The target is the cyanobacterial heterocyst frequency control protein PatD: MSIDAFRQSYAALHQQLEQFQAIAVQDDPQWMRTSFARIQQDFQQIVQQFDAIDLPHPIPACQTEISKQLRLLGMDVMYLQAARLSTTADNRRSQLLDRVEMLKGFCETVLSAISAEPT

The starting binder is a nanobody, numbered sequentially along its chain: QVQLVESGGGLVQTGGSLRLSCAASGRTSRSNTIGWFRQAPGKEREFVSSIFLAGGITFYANSVKGRFTISRDNAKNTVYLQMNSLKAEDTAVYYCAASRRFGYNYNDESSFAYWGQGTQVTVSS

The predicted pose of the binder on its target:
């Protein structure tokens, strides 16, 4: 697997997180579940397809955190959809959006680390 | 609003050690990055080290790798810079800084919105 394919996979994951963020603002539960499922699948493919590559710091640490935060994001989606009061839903949506920003930040960190490689 | 206070600067001999502290007060977020920058006389301020509050992921300038260690005390809202094997070129005013978020800008001065007043580190031969 090439480093270029790895970069393209993370760029796609970052775009999916941006799309999910926009969906979450619009409060469409089915669209959120579908988008989240694709994000999980795309990340799992990155880990599986590039498992044999010796990736430099900070990439392995970022991938460990992405895995953790995606599990928590799935819980955020469930808690938001279970909310019955608008105040509770607003609080849960805010927490969900903060986590999406964190996930985007880890993806951006991975992409920056790849770009520091000699050409 | 985030306020940052550095401490632990001083005079030390070449080869010696110092530990800087950055105490943060006010509202911080798990999305913040805390970093150390330094400015020697007549030079531009330069990146030294940073840490993502989320996950504790650390970064270092090449000139300090292996000699400096950044860490966080989760209980005290304090970030530390352990400086070992100090050299004359490490003499500078050291600033603690905080960003509003982390990402690929973990070493870019313009991404840091909050700054401490600085603490002087002087390394003598």
């Amino acid at each position: 697997m090439s480093i270029d394919a790895f970069r393209q996979s993370y760029a796609a994951l970052h775009q999916q997180l941006e799309q999910f963020q926009a969906i979450a603002v619009q409060d469409d539960p089915q669209w959120m579940r579908t988008s989240f499922a694709r994000i999980q699948q795309d990340f799992q493919q990155i880990v599986q397809q590039f498992d044999a590559i010796d990736l430099p710091h900070p990439i392995p640490a970022c991938q460990t955190e992405i895995s953790k935060q995606l599990r928590l994001l799935g819980m955020d989606v469930m808690y938001l959809q279970a909310a019955r009061l608008s105040t509770t839903a607003d609080n849960r949506r805010s927490q969900l959006l903060d986590r999406v920003e964190m996930l985007k930040g880890f993806c951006e960190t991975v992409l920056s680390a790849i770009s520091a490689e000699p050409t | 609003q985030v306020q940052l206070v550095e401490s632990g600067g001083g005079l030390v001999q070449t080869g010696g050690s110092l530990r800087l502290s950055c105490a943060a007060s006010g509202r911080t977020s798990r999305s913040n990055t805390i970093g150390w920058f330094r400015q020697a006389p007549g030079k531009e301020r330069e990146f030294v080290s940073s840490i993502f509050l989320a996950g504790g992921i650390t970064f270092y300038a090449n000139s300090v790798k292996g000699r400096f260690t950044i860490s966080r005390d989760n209980a005290k809202n304090t970030v530390y810079l352990q400086m070992n094997s100090l050299k004359a070129e490490d003499t500078a005013v050291y600033y603690c800084a905080a960003s509003r978020r982390f990402g690929y800008n973990y070493n870019d001065e313009s991404s840091f919105a909050y700054w401490g007043q600085g603490t002087q580190v002087t390394v003598s031969s």

All structures and effects described here are predictions, and none rests on a binding measurement.

With Gly55Ser + Phe102Pro + Tyr104Val, predicted affinity decreases sharply. In the starting design, which serves as the template, Gly55 in CDR2 grazes target Glu65. In CDR3, Phe102 has no stable contact and Tyr104 rests against target Glu108. The candidate cannot be placed reliably. Proline may constrain the loop and valine may fall short of Glu108, but the effects are not separable.

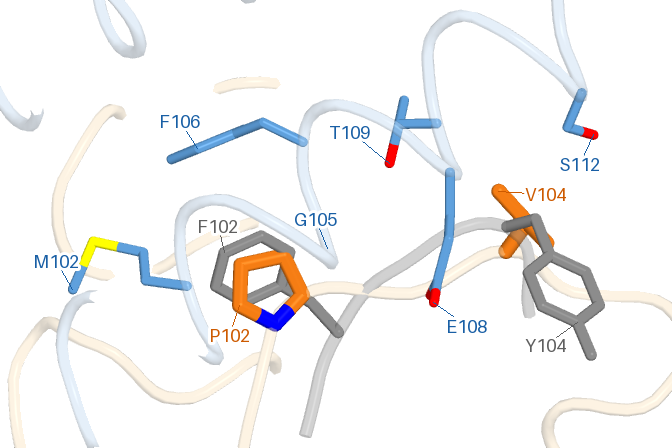
Phe102Pro and Tyr104Val near target Met102, Phe106 and Glu108, with old side chains gray, new ones orange and target residues blue. Throughout, dashed lines are the polar contacts of just the one model drawn; a bond that most other predictions lack is treated as absent in the text.

Phe59Ile + Phe102Val decreases predicted affinity. Binder Phe59 in CDR2 spans target Pro58 and Thr109, whereas the smaller isoleucine reaches only Pro58. Binder Val102 picks up target Gly105 and Phe106, and binder Tyr106 meets target Thr109. The new contacts may not make up for the lost ring at 59, and the template stays.

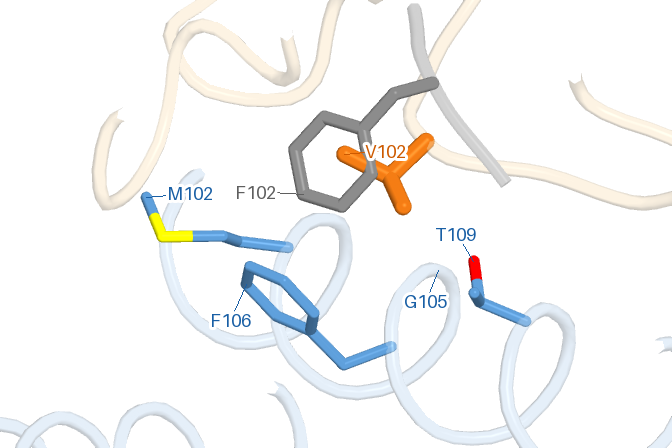
Phe102Val beside target Met102, Gly105, Phe106 and Thr109.

For Ser31Arg + Gly55Asn + Phe102Trp, the decrease in predicted affinity is large. Neither Ser31 in CDR1 nor Phe102 holds the target steadily in the template, and Gly55 only brushes it. All three replacements add bulk, so crowding is possible, but no dependable pose emerges to show it.

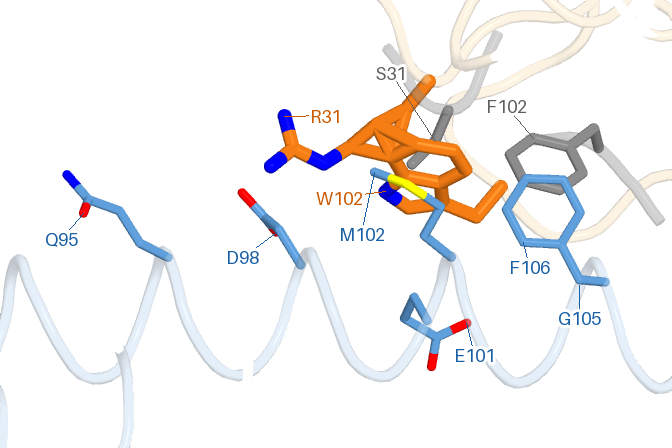
Phe102Trp and Ser31Arg, overlaid on the template pose, near target Asp98, Met102 and Phe106.

Gly103Ile increases predicted affinity and becomes the template. Neither side of this CDR3 replacement has a stable target contact, and binder Ala54 loses its contact with target Met102, so the contacts do not explain the gain. Exchanging flexible glycine for a branched residue may steady the loop.

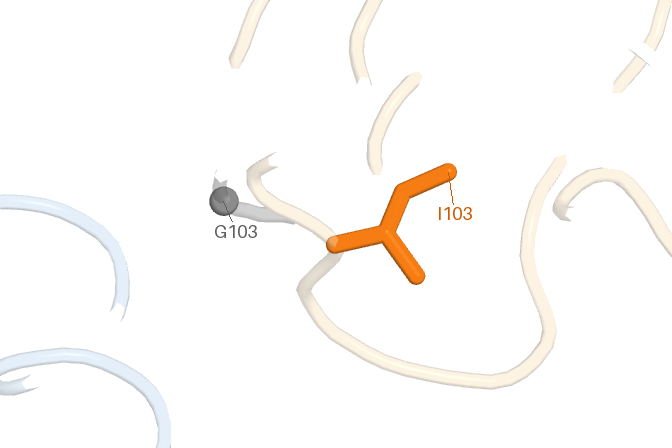
Gly103Ile, with the previous binder overlaid on the new pose and no target residue close enough to draw.

Phe59Met + Phe102Leu + Tyr104Phe brings a steep decrease in predicted affinity. In the current template, binder Phe102 lies against target Met102, Gly105 and Phe106, and binder Tyr104 against target Gly105 and Glu108. The candidate removes rings at 59 and 102 and the hydroxyl at 104. Its placement is uncertain, and no single loss can be blamed.

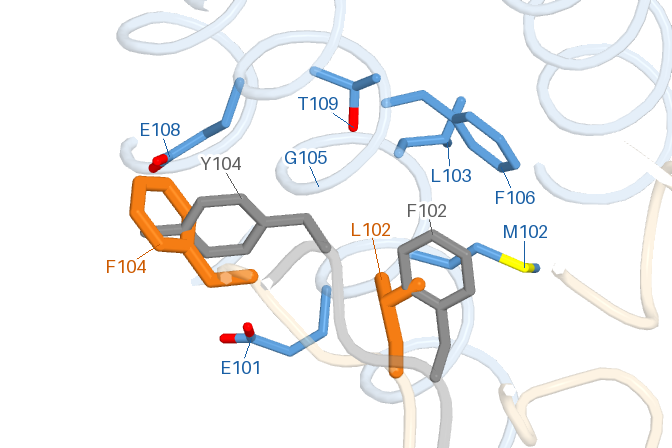
Tyr104Phe and Phe102Leu, overlaid on the template pose, near target Met102, Phe106 and Glu108.

Under Phe52Tyr + Phe102Leu + Asn107Tyr, predicted affinity increases, and all three enter the template. In CDR2, Tyr52 keeps phenylalanine's packing on target Phe106 and Thr109 and adds a hydrogen bond to Thr109, whose hydroxyl and methyl suit a partly polar ring. Binder Leu102 retains target Gly105 and Phe106 but loses Met102, and binder position 107 has no stable contact either way.

Elsewhere, binder Arg101 forms a salt bridge with target Glu101, binder Ala54 regains target Met102, and binder Tyr104 trades target Gly105 for Ser112. The new polar contacts plausibly help, though the credit belongs to the set. Leucine at 102 is evidently tolerated in this company.

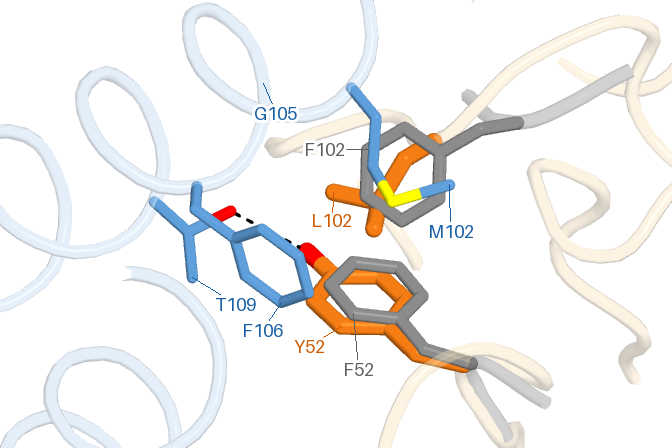
Phe102Leu and Phe52Tyr beside target Met102, Gly105, Phe106 and Thr109.

Thr28Ile + Phe59Met greatly decreases predicted affinity. Thr28 in CDR1 has no steady target contact, while binder Phe59 now packs only on target Pro58. Flexible methionine might cover a proline less well than a flat ring does, but no trustworthy pose is available to check this.

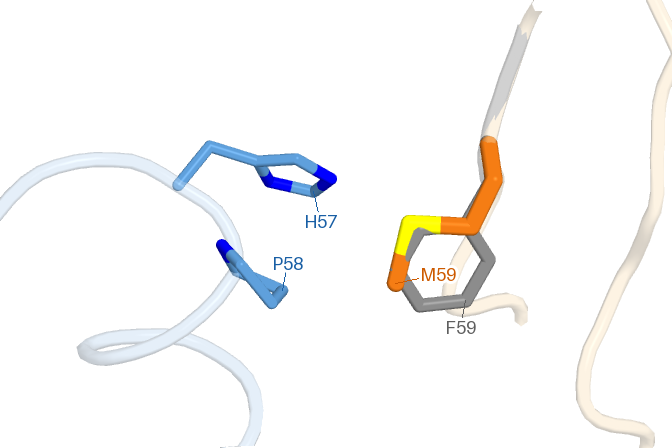
Phe59Met, overlaid on the template pose, beside target His57 and Pro58.

With Thr28Ile alone, predicted affinity again decreases sharply, and the pose is unresolved. Since Thr28 has no lasting hold on the target, contacts offer no explanation; an effect on the shape of CDR1 is possible. This replacement suffices for a large loss, so the previous candidate says little about methionine at 59.

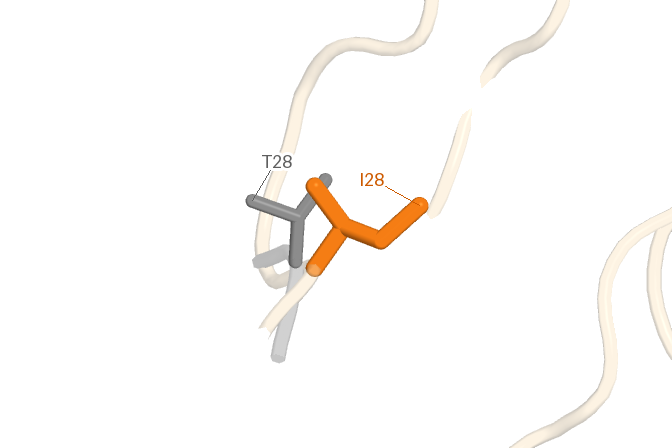
Thr28Ile, overlaid on the template pose, with no target residue close enough to draw.

Arg30Thr + Leu102Ile yields an increase in predicted affinity, and the pair is carried forward. Position 30 in CDR1 only skims target Met102, as arginine or threonine. Binder Ile102 adds target Met102 to the Gly105 and Phe106 that leucine covers, and binder Ala54 gains target Glu65. Isoleucine's branching may fit the hydrophobic patch beside the small glycine better, although neither replacement is tested alone.

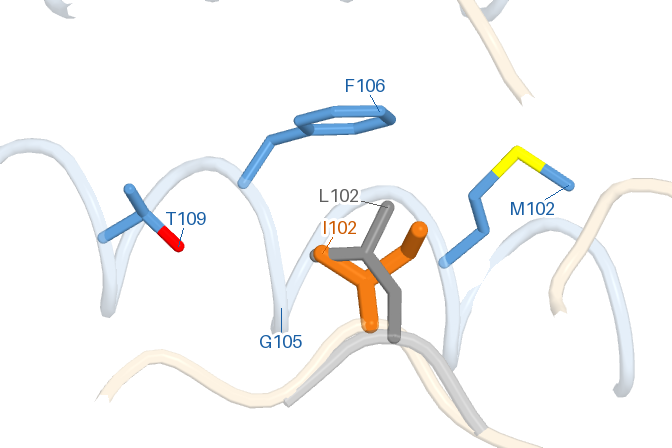
Leu102Ile beside target Met102, Gly105, Phe106 and Thr109.

Tyr52Phe + Ile102Phe, which restores two starting residues, causes a large decrease in predicted affinity. Both phenylalanines pack on the same target residues as their predecessors, but the hydrogen bond from binder position 52 to target Thr109 disappears. That suggests the hydroxyl matters, though a ring at 102 may also fit less well than isoleucine.

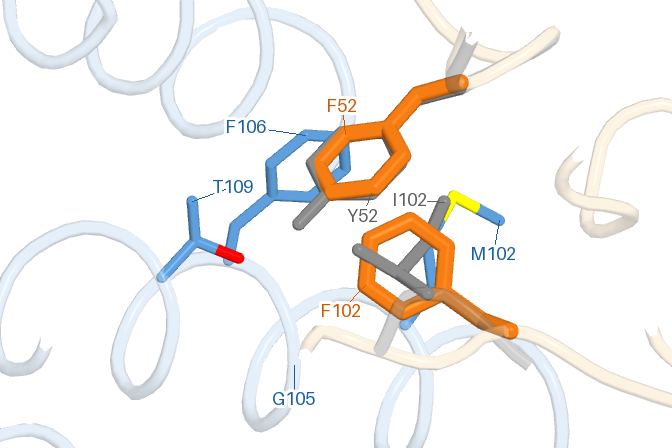
Ile102Phe and Tyr52Phe beside target Met102, Gly105, Phe106 and Thr109.

For Thr30Ile + Ser31Arg + Tyr52Leu, predicted affinity decreases heavily. Binder Thr30 and Ser31 lightly touch target Met102 in the template, and both become larger. Leucine at 52 offers neither the ring that meets target Phe106 nor the hydroxyl that bonds to Thr109. With no credible pose, these remain possible causes only.

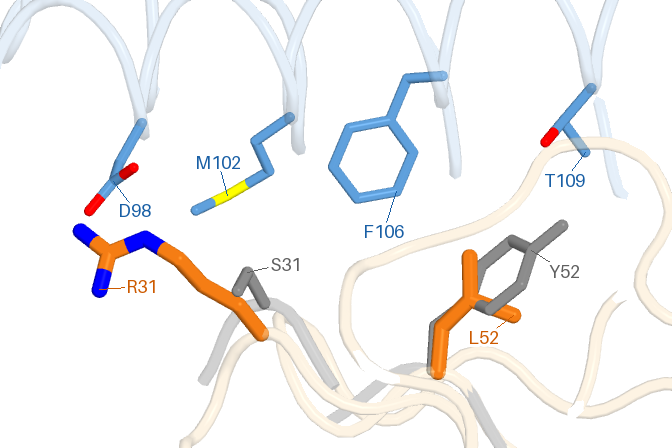
Tyr52Leu and Ser31Arg near target Asp98, Met102, Phe106 and Thr109.

Phe59Pro produces a large decrease in predicted affinity by itself. The template's ring lies on target Pro58, and the candidate has no well-defined placement. Proline removes that ring and a backbone NH, and may distort the strand beside binder Thr58, whose backbone hydrogen-bonds to target His57.

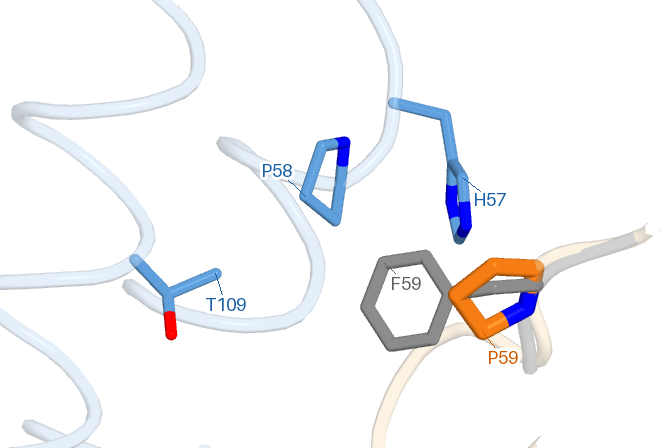
Phe59Pro, overlaid on the template pose, near target His57, Pro58 and Thr109.

Thr30Ala + Tyr52Glu + Thr58Ile also decreases predicted affinity by a wide margin. Alanine shortens a residue at the interface rim, and glutamate puts a charge where binder Tyr52 meets target Phe106, probably a poor match. Binder Thr58 bonds to target His57 through its backbone, so isoleucine need not break that link directly. The pose is too uncertain to tell.

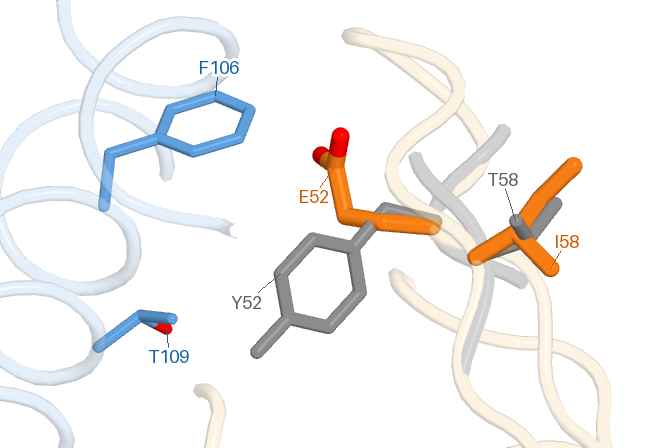
Tyr52Glu and Thr58Ile, overlaid on the template pose, with target Phe106 and Thr109.

With Tyr52Leu + Thr58Ser comes another steep decrease in predicted affinity. No reliable pose replaces the template's contacts with target Phe106, Thr109 and His57. Serine is a conservative replacement that keeps a hydroxyl, so losing Tyr52 is the likelier cause, though it is not isolated.

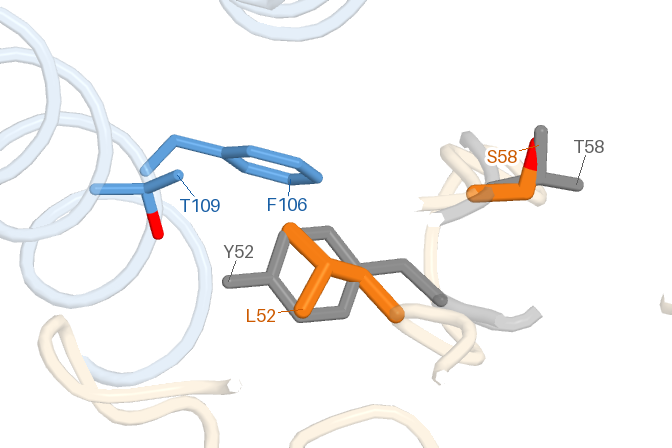
Tyr52Leu and Thr58Ser with target Phe106 and Thr109.

Ile102Phe + Ile103Pro + Tyr104Phe strongly decreases predicted affinity. In the template, binder Ile102 covers the patch around target Phe106, Ile103 grazes target Thr109, and Tyr104 lies along target Glu108, Thr109 and Ser112. Proline could bend CDR3, and phenylalanine at 104 may suit those polar neighbors less well, but the candidate's placement is unresolved.

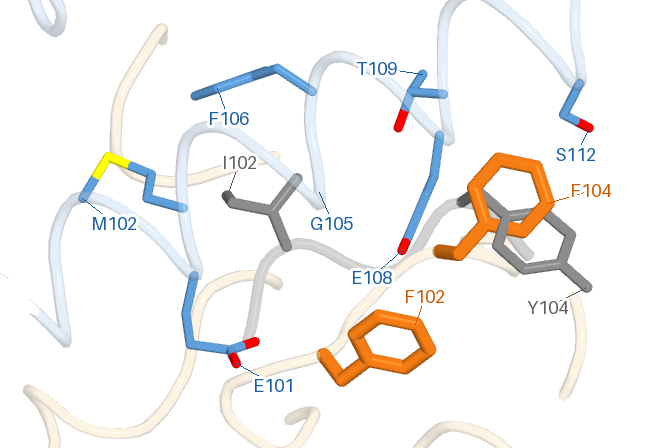
Tyr104Phe and Ile102Phe, overlaid on the template pose, near target Met102, Phe106, Glu108 and Ser112.

The best design carries Arg30Thr + Phe52Tyr + Phe102Ile + Gly103Ile + Asn107Tyr. Its predicted affinity is far above that of the start, and its interface is modelled with confidence.

Its sequence is: QVQLVESGGGLVQTGGSLRLSCAASGRTSTSNTIGWFRQAPGKEREFVSSIYLAGGITFYANSVKGRFTISRDNAKNTVYLQMNSLKAEDTAVYYCAASRRIIYNYYDESSFAYWGQGTQVTVSS

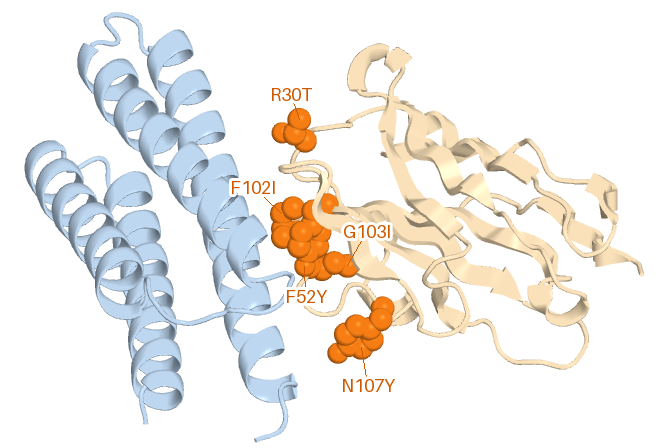
The final complex, with the target pale blue, the binder pale orange and side chains that differ from the start as orange spheres.

The predictions favor a binder that surrounds the helical patch at target Phe106 with hydrophobic side chains and matches its polar edges. In CDR2, that means tyrosine at 52 for packing and the hydrogen bond to target Thr109, and phenylalanine at 59 against target Pro58. Binder Ala54 and Ile57, neither of them varied, also meet target Phe106, while the backbone of binder Thr58 holds target His57. In CDR3, they favor arginine at 101 opposite target Glu101, branched isoleucine at 102 over target Met102, Gly105 and Phe106, and tyrosine at 104 along target Glu108 to Ser112. Isoleucine at 103 is preferred to glycine despite little contact.

The clearest replacements to avoid are Thr28Ile and Phe59Pro, each predicted to be harmful alone. Removing Tyr52 or Tyr104, enlarging Gly55 or Ser31, and putting proline in CDR3 also accompany predicted losses, but only in combinations, so those warnings are less certain.